The target is YncA, an L-amino acid N-acyltransferase from an unclassified Fibrobacter, and the sequence used here may be just one domain of it.

Target sequence: MQIRKATPDDFPQMLPIFREVIQGGDTYDFEETASDQDAYDYWFGKGVTSFVMEETVSDAGKDSAGSKILGFYKIIQNHRGRGSHVANASFMVSRETRGKGVGRKMGEDCIKVAREMGFKSIQFNFVISTNEPAMHLWKSLGFKELCRLPGAFNHKKLGFVDAVIFFMEL

Starting binder, a 64-residue minibinder: QRERIRRIRRQIEYTYRQLQKAERRARRNRDSDDAESNENYIKVLKRMLRKLIRKLKRALRRAQ

Modelled complex:
Amino acid sequence: MQIRKATPDDFPQMLPIFREVIQGGDTYDFEETASDQDAYDYWFGKGVTSFVMEETVSDAGKDSAGSKILGFYKIIQNHRGRGSHVANASFMVSRETRGKGVGRKMGEDCIKVAREMGFKSIQFNFVISTNEPAMHLWKSLGFKELCRLPGAFNHKKLGFVDAVIFFMEL
Amino acid sequence: QRERIRRIRRQIEYTYRQLQKAERRARRNRDSDDAESNENYIKVLKRMLRKLIRKLKRALRRAQ
Repeated sequence: MQIRKATPDDFPQMLPIFREVIQGGDTYDFEETASDQDAYDYWFGKGVTSFVMEETVSDAGKDSAGSKILGFYKIIQNHRGRGSHVANASFMVSRETRGKGVGRKMGEDCIKVAREMGFKSIQFNFVISTNEPAMHLWKSLGFKELCRLPGAFNHKKLGFVDAVIFFMEL
Repeated sequence: QRERIRRIRRQIEYTYRQLQKAERRARRNRDSDDAESNENYIKVLKRMLRKLIRKLKRALRRAQ
């Protein structure tokens, strides 16, 4: 397994994973009605730097392009101008590969890459409080929970739940 | 099998509709900061479509 910068040709594999994640209605603020181009712009739009975790050779089930995308993340500026030194990131993992440490490895890579890009900190603006794996992961990587936004997310199954702001100095 | 061929044809139709939408959007926004991103998306869709057409041709040959 390796992590590399994503290219537009990765989008066909990323799209089904994106659809799977937003269909759950429990981790991102996208509606299920988001267009394919909305997804593309989210991962490949202006100012977006995306990365994929792939299995390049471990499974010979397919042809020479035999890389399978297991997850992906992006880095953007959280704010414009005088706040542009703060990064924001978003992560998605294929349901099939959950529990295999993919999220942790991408989180570790993201911290390294954000530092290399010259950011001074990383802020997550909107971590859903009921997403226990994400809450645990970010704390274990050294992110601090700054505050909770009461009822800021309309969870598909649970109704209004809190969103959490996490922060890490690089 | 015949179900696989129907599935591939449906994928081609869907991808073609997405390409038409993306081309119209790119024409409306040719002077925007998003122009390069829009063109890259169109290129991705064209590559997907070519790949699906090749896949359909192979499936049709096997059904003979």

The site is mostly helical, with target P8, D9, F11 and P12 on one stretch and target D36, Q37, Y40 and D41 on another, followed by a loop. Every structure and ranking here comes from computer prediction, with nothing measured at the bench. Swaps always refer to the binder, and the starting design is the first lead.

Problem: What does Y41W+R47E, on the binder's second helix, do?

Solution: The variant ranks far lower and cannot be docked reliably. In the lead, binder Y41 rests against target F11, Q37 and Y40, while binder R47 forms a salt bridge with target D9. Tryptophan may be too bulky, and glutamate would be expected to repel that aspartate.

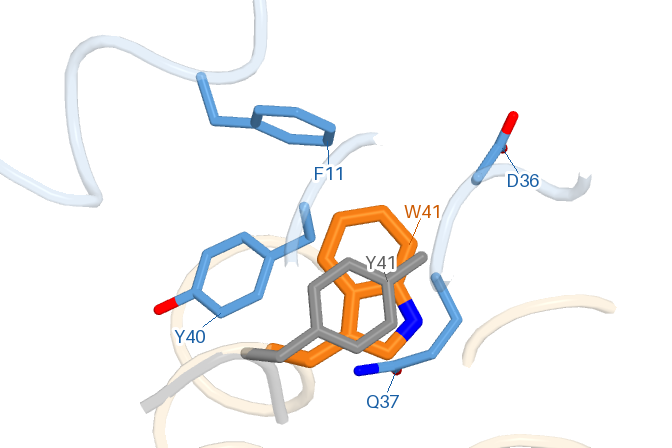
Y41W beside target F11, D36, Q37 and Y40, with the old side chain gray, the new one orange and target residues blue. Only one of the repeated predictions is pictured each time, with dashes for its possible hydrogen bonds; some don't hold up in repeat predictions, and the text doesn't count them.

Problem: How does R25K+N40Y+R47K compare?

Solution: It ranks lower. On the first helix, binder K25 still touches target Q37 but loses arginine's salt bridge to target D41. Binder K47 keeps the bridge to target D9 without the packing, and the new tyrosine only grazes target Y40. No single swap can be blamed.

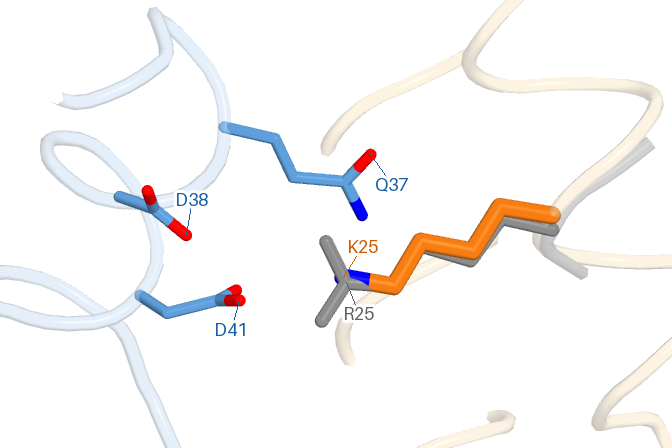
R25K with target Q37, D38 and D41.

Problem: What happens with D33L+Y41F+M48I?

Solution: The ranking falls steeply, and no dependable pose emerges. Leucine cannot make the salt bridge from the binder's loop residue D33 to target K46. Phenylalanine drops tyrosine's hydroxyl, and isoleucine replaces a flexible methionine lying against target P12. Any of these could matter.

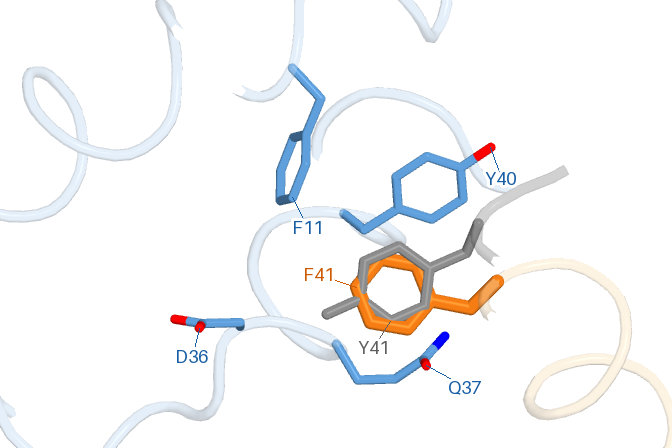
Y41F with target F11, D36, Q37 and Y40.

Problem: Where does Y41M+M48Y land?

Solution: Far below the current lead. Binder M41 reaches the tyrosine's old partners plus target D36, and binder Y48 touches target P12 and Q13, but the pose shifts. Despite new hydrogen bonds from binder S37, binder Y14 loses its hydrogen bond and packing with target D36, and binder R25 its salt bridge. Methionine may hold the helix less precisely than a ring.

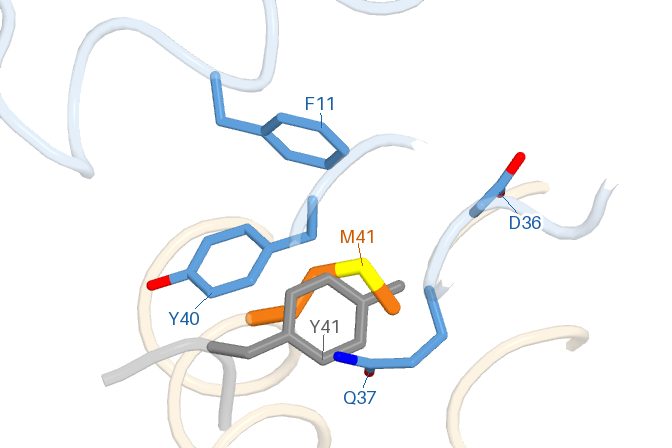
Y41M with target F11, D36, Q37 and Y40.

Problem: How does R25K+N38E+N40Q fare?

Solution: It ranks much lower, with its placement uncertain. Binder N38 hydrogen-bonds to target Q37 in the lead, and glutamate there would bring negative charge toward an already acidic helix. That is a plausible cost, though the other swaps may contribute.

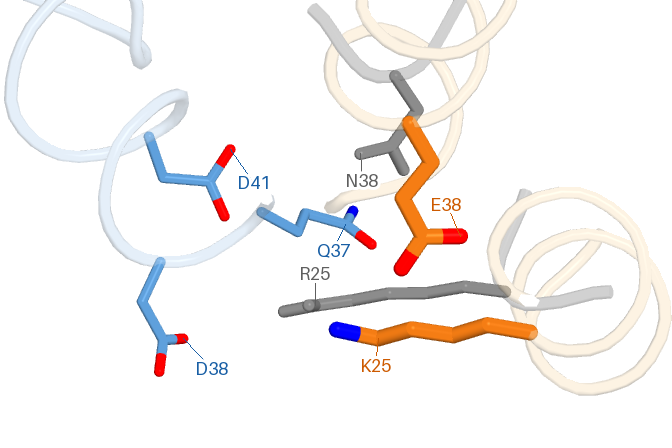
R25K and N38E with target Q37, D38 and D41.

Problem: What about N38S+R47N+M48I, all on the second helix?

Solution: This variant drops far down the ranking and has no trustworthy pose. Serine may be too short to reach target Q37, and asparagine has no charge to offer target D9.

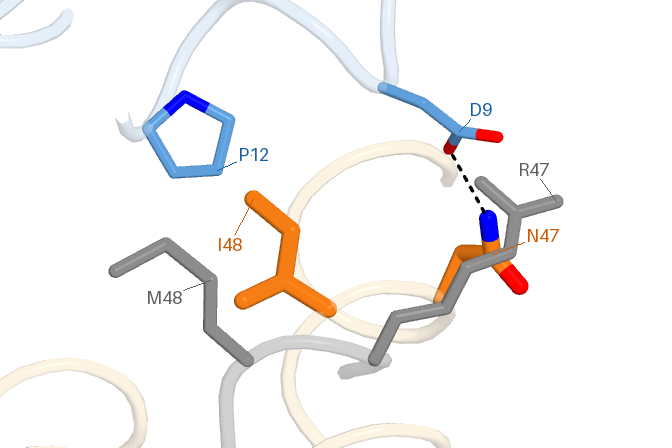
M48I and R47N with target D9 and P12.

Problem: What does the pair R47A+M48I do?

Solution: It ranks far lower. Binder I48 still lies against target P12, but binder A47 makes no lasting contact. The missing salt bridge and packing at target D9 are the likeliest cause, although isoleucine's part is not separated out.

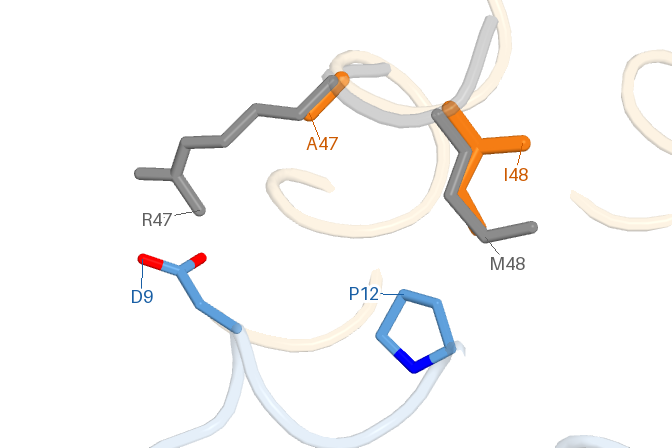
M48I and R47A with target D9 and P12.

Problem: How does Q18K+S37K, a lysine on each helix, rank?

Solution: Much lower, and the binder cannot be placed with confidence. Binder Q18 only brushes target D36, and binder S37 skims target Y40, D41, F44 and G45. Such light contacts do not explain the fall, but nearby acids evidently do not guarantee that lysines help.

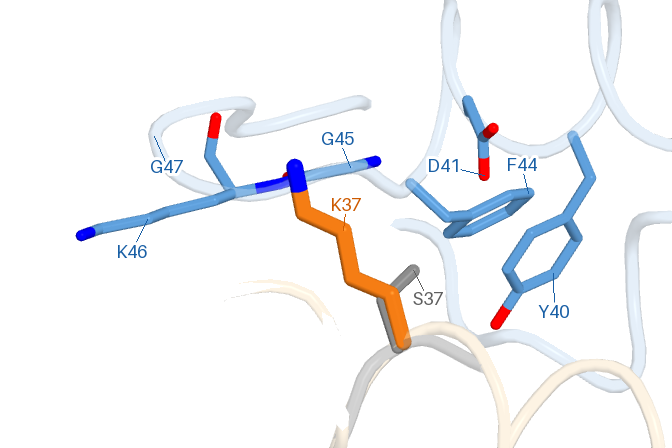
S37K, laid onto the earlier design's pose, with target Y40, D41, F44, G45, K46 and G47.

Problem: What comes of Q18R+N38F+V44A?

Solution: The variant ranks far lower, without a reliable pose. Besides the arginine added near target D36, phenylalanine cannot hydrogen-bond to target Q37 as binder N38 does. Alanine probably also covers less of target P8 and P12 than binder V44.

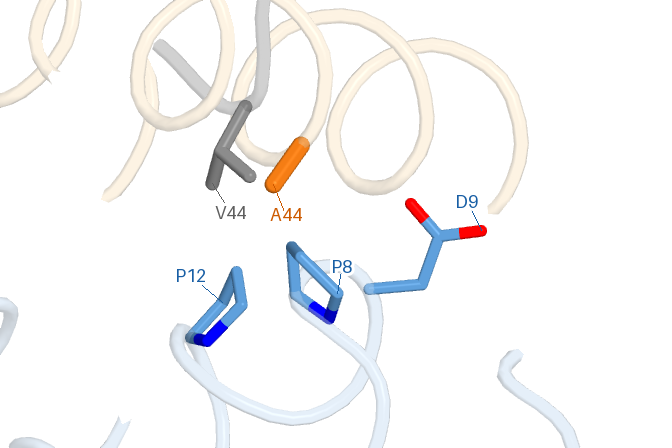
V44A with target P8, D9 and P12.

Problem: How does R25F+V44M compare?

Solution: It ranks about level with the current lead. Binder F25 stays against target Q37 but gives up the bridge to target D41, while binder M44 keeps both prolines and adds target F11. The effects may cancel, or both may be small.

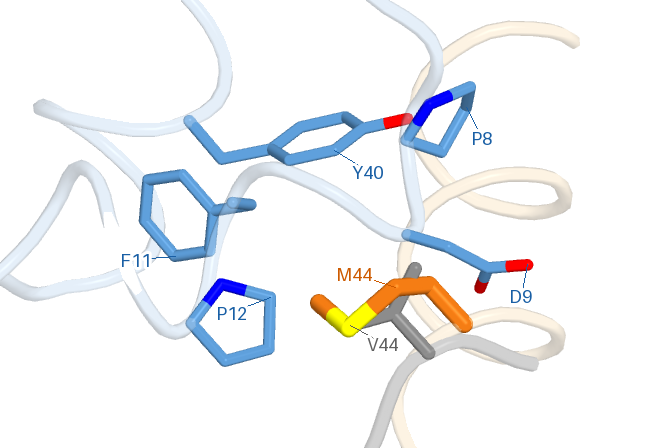
V44M with target P8, D9, F11, P12 and Y40.

Problem: What does R25K+S37I change?

Solution: The ranking is essentially unchanged. Here binder K25 retains both the packing and the salt bridge. Binder I37 turns a glancing contact into packing against target Y40, G45 and K46, while binder D33 stops packing against that lysine.

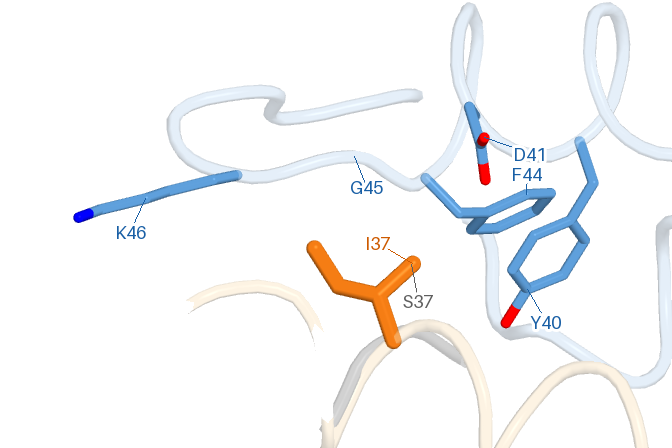
S37I with target Y40, D41, F44, G45 and K46.

Problem: Where does R25H+D33E fall?

Solution: Roughly even with the current lead. Binder H25 touches target Q37 without bridging to target D41, which suggests that bridge is dispensable. Binder E33 keeps the charge pairing with target K46, though packing is lost there and between binder R47 and target D9.

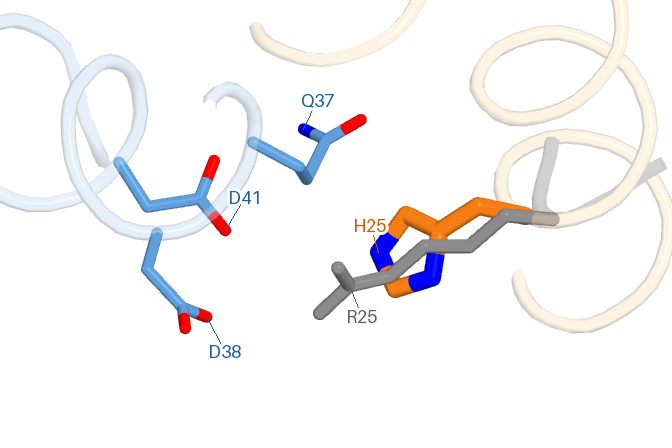
R25H with target Q37, D38 and D41.

Problem: What happens with R7K+M48Y?

Solution: The variant ranks higher and becomes the current lead, so both swaps carry forward. Binder position 7 makes no stable contact before or after. Binder Y48 takes over against target P12, and aromatic rings often sit well on proline, making this the likelier contributor. If so, its earlier pairing with Y41M may have hidden the benefit. Elsewhere, binder Q18 settles against target D36, binder S37 hydrogen-bonds to target D41, and binder D33 leaves target K46.

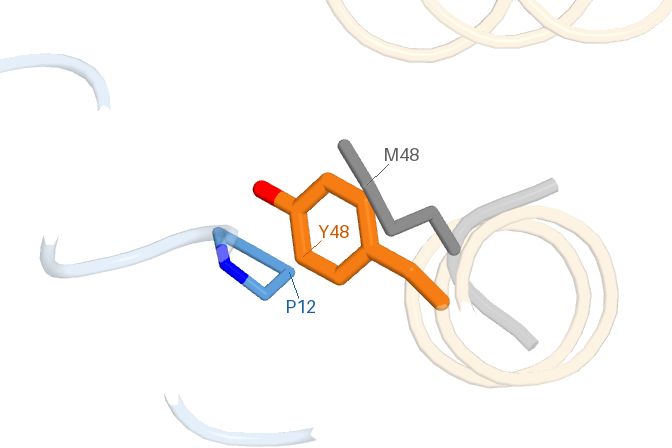
M48Y with target P12.

Problem: On this new lead, what does R25K+R47Y do?

Solution: It ranks far lower. Binder K25 preserves the contact with target Q37. Binder Y47 still lies against target D9 but cannot form a salt bridge, and binder Q18 slips off target D36. Packing alone seems insufficient at position 47.

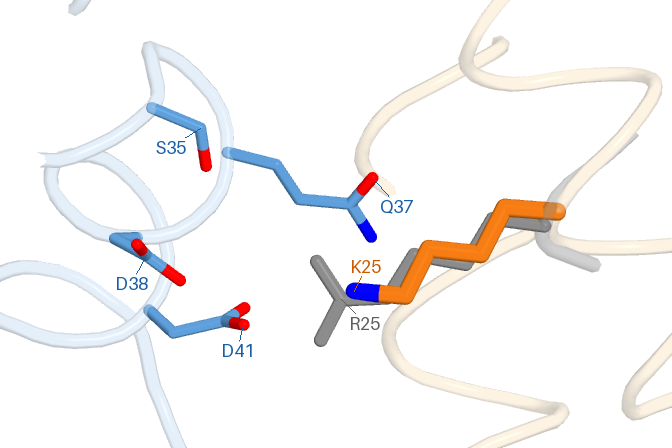
R25K with target S35, Q37, D38 and D41.

Problem: How does R25Q+D33E+Y41N do?

Solution: It lands far lower, with no convincing pose. Binder D33 has no regular partner in this lead, and position 25 has tolerated varied side chains. Suspicion therefore falls on the small, polar asparagine, which probably cannot cover target F11, Q37 and Y40 as tyrosine does.

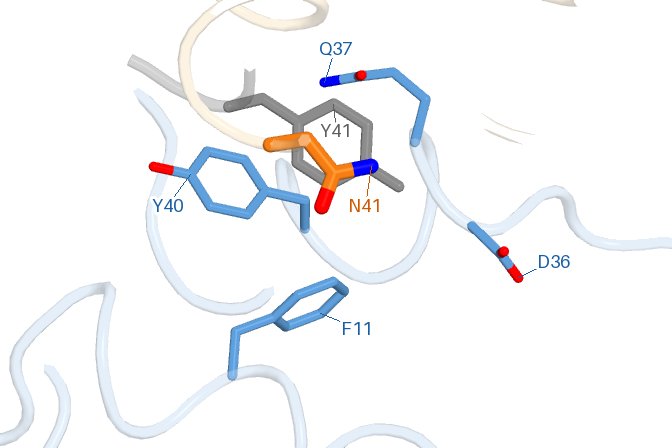
Y41N with target F11, D36, Q37 and Y40.

Problem: What does S37I+N40S+I53R bring?

Solution: It ranks higher, and all its swaps join the lead. Binder I37 trades a hydrogen bond to target D41 for packing against target Y40, D41 and G45. Binder S40 hydrogen-bonds to and nestles against target Y40, which asparagine hardly reached. Binder position 53 stays out of steady contact. Binder Y41 also gains target D36, and binder V44 gains target Y40. A closer fit around that target tyrosine may explain the rise, but no swap earns the credit alone.

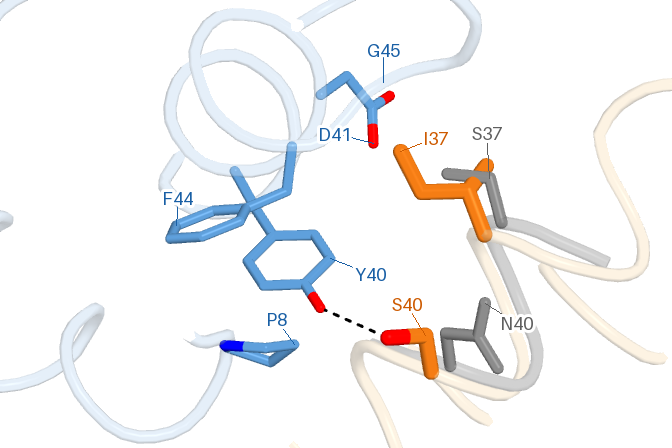
S37I and N40S with target P8, Y40, D41, F44 and G45.

The best design combines R7K+S37I+N40S+M48Y+I53R. It ranks far higher than the start, and its interface is predicted with confidence.

Final sequence: QRERIRKIRRQIEYTYRQLQKAERRARRNRDSDDAEINESYIKVLKRYLRKLRRKLKRALRRAQ

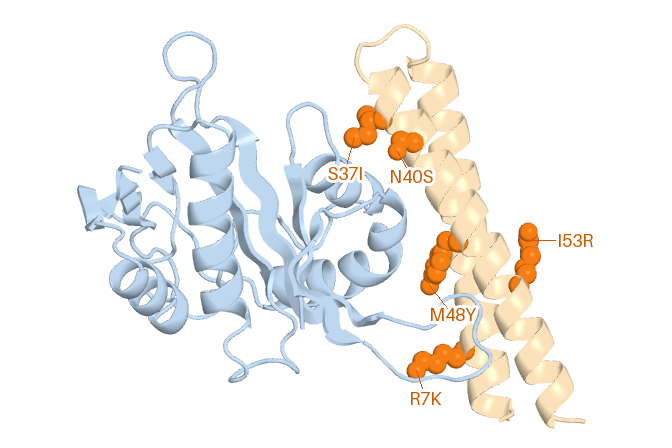
The whole final complex, with the target pale blue, the binder pale orange and side chains that differ from the start as orange spheres.

The predictions favor an interface carried mainly by the binder's second helix. They prefer tyrosine at binder position 41, against target F11, Q37 and Y40, and arginine at 47, paired with target D9. Target P8 and P12 suit nonpolar cover from binder valine or methionine at 44, with tyrosine at 48 on P12. Around target Y40, binder I37 and S40 do well together, while binder N38 and Y14 supply hydrogen bonds to target Q37 and D36. Binder positions 25 and 33 appear more forgiving.

The changes to avoid are replacing binder Y41 or N38 and removing the positive charge at 47. Every variant that does so ranks far lower, though always with other swaps alongside.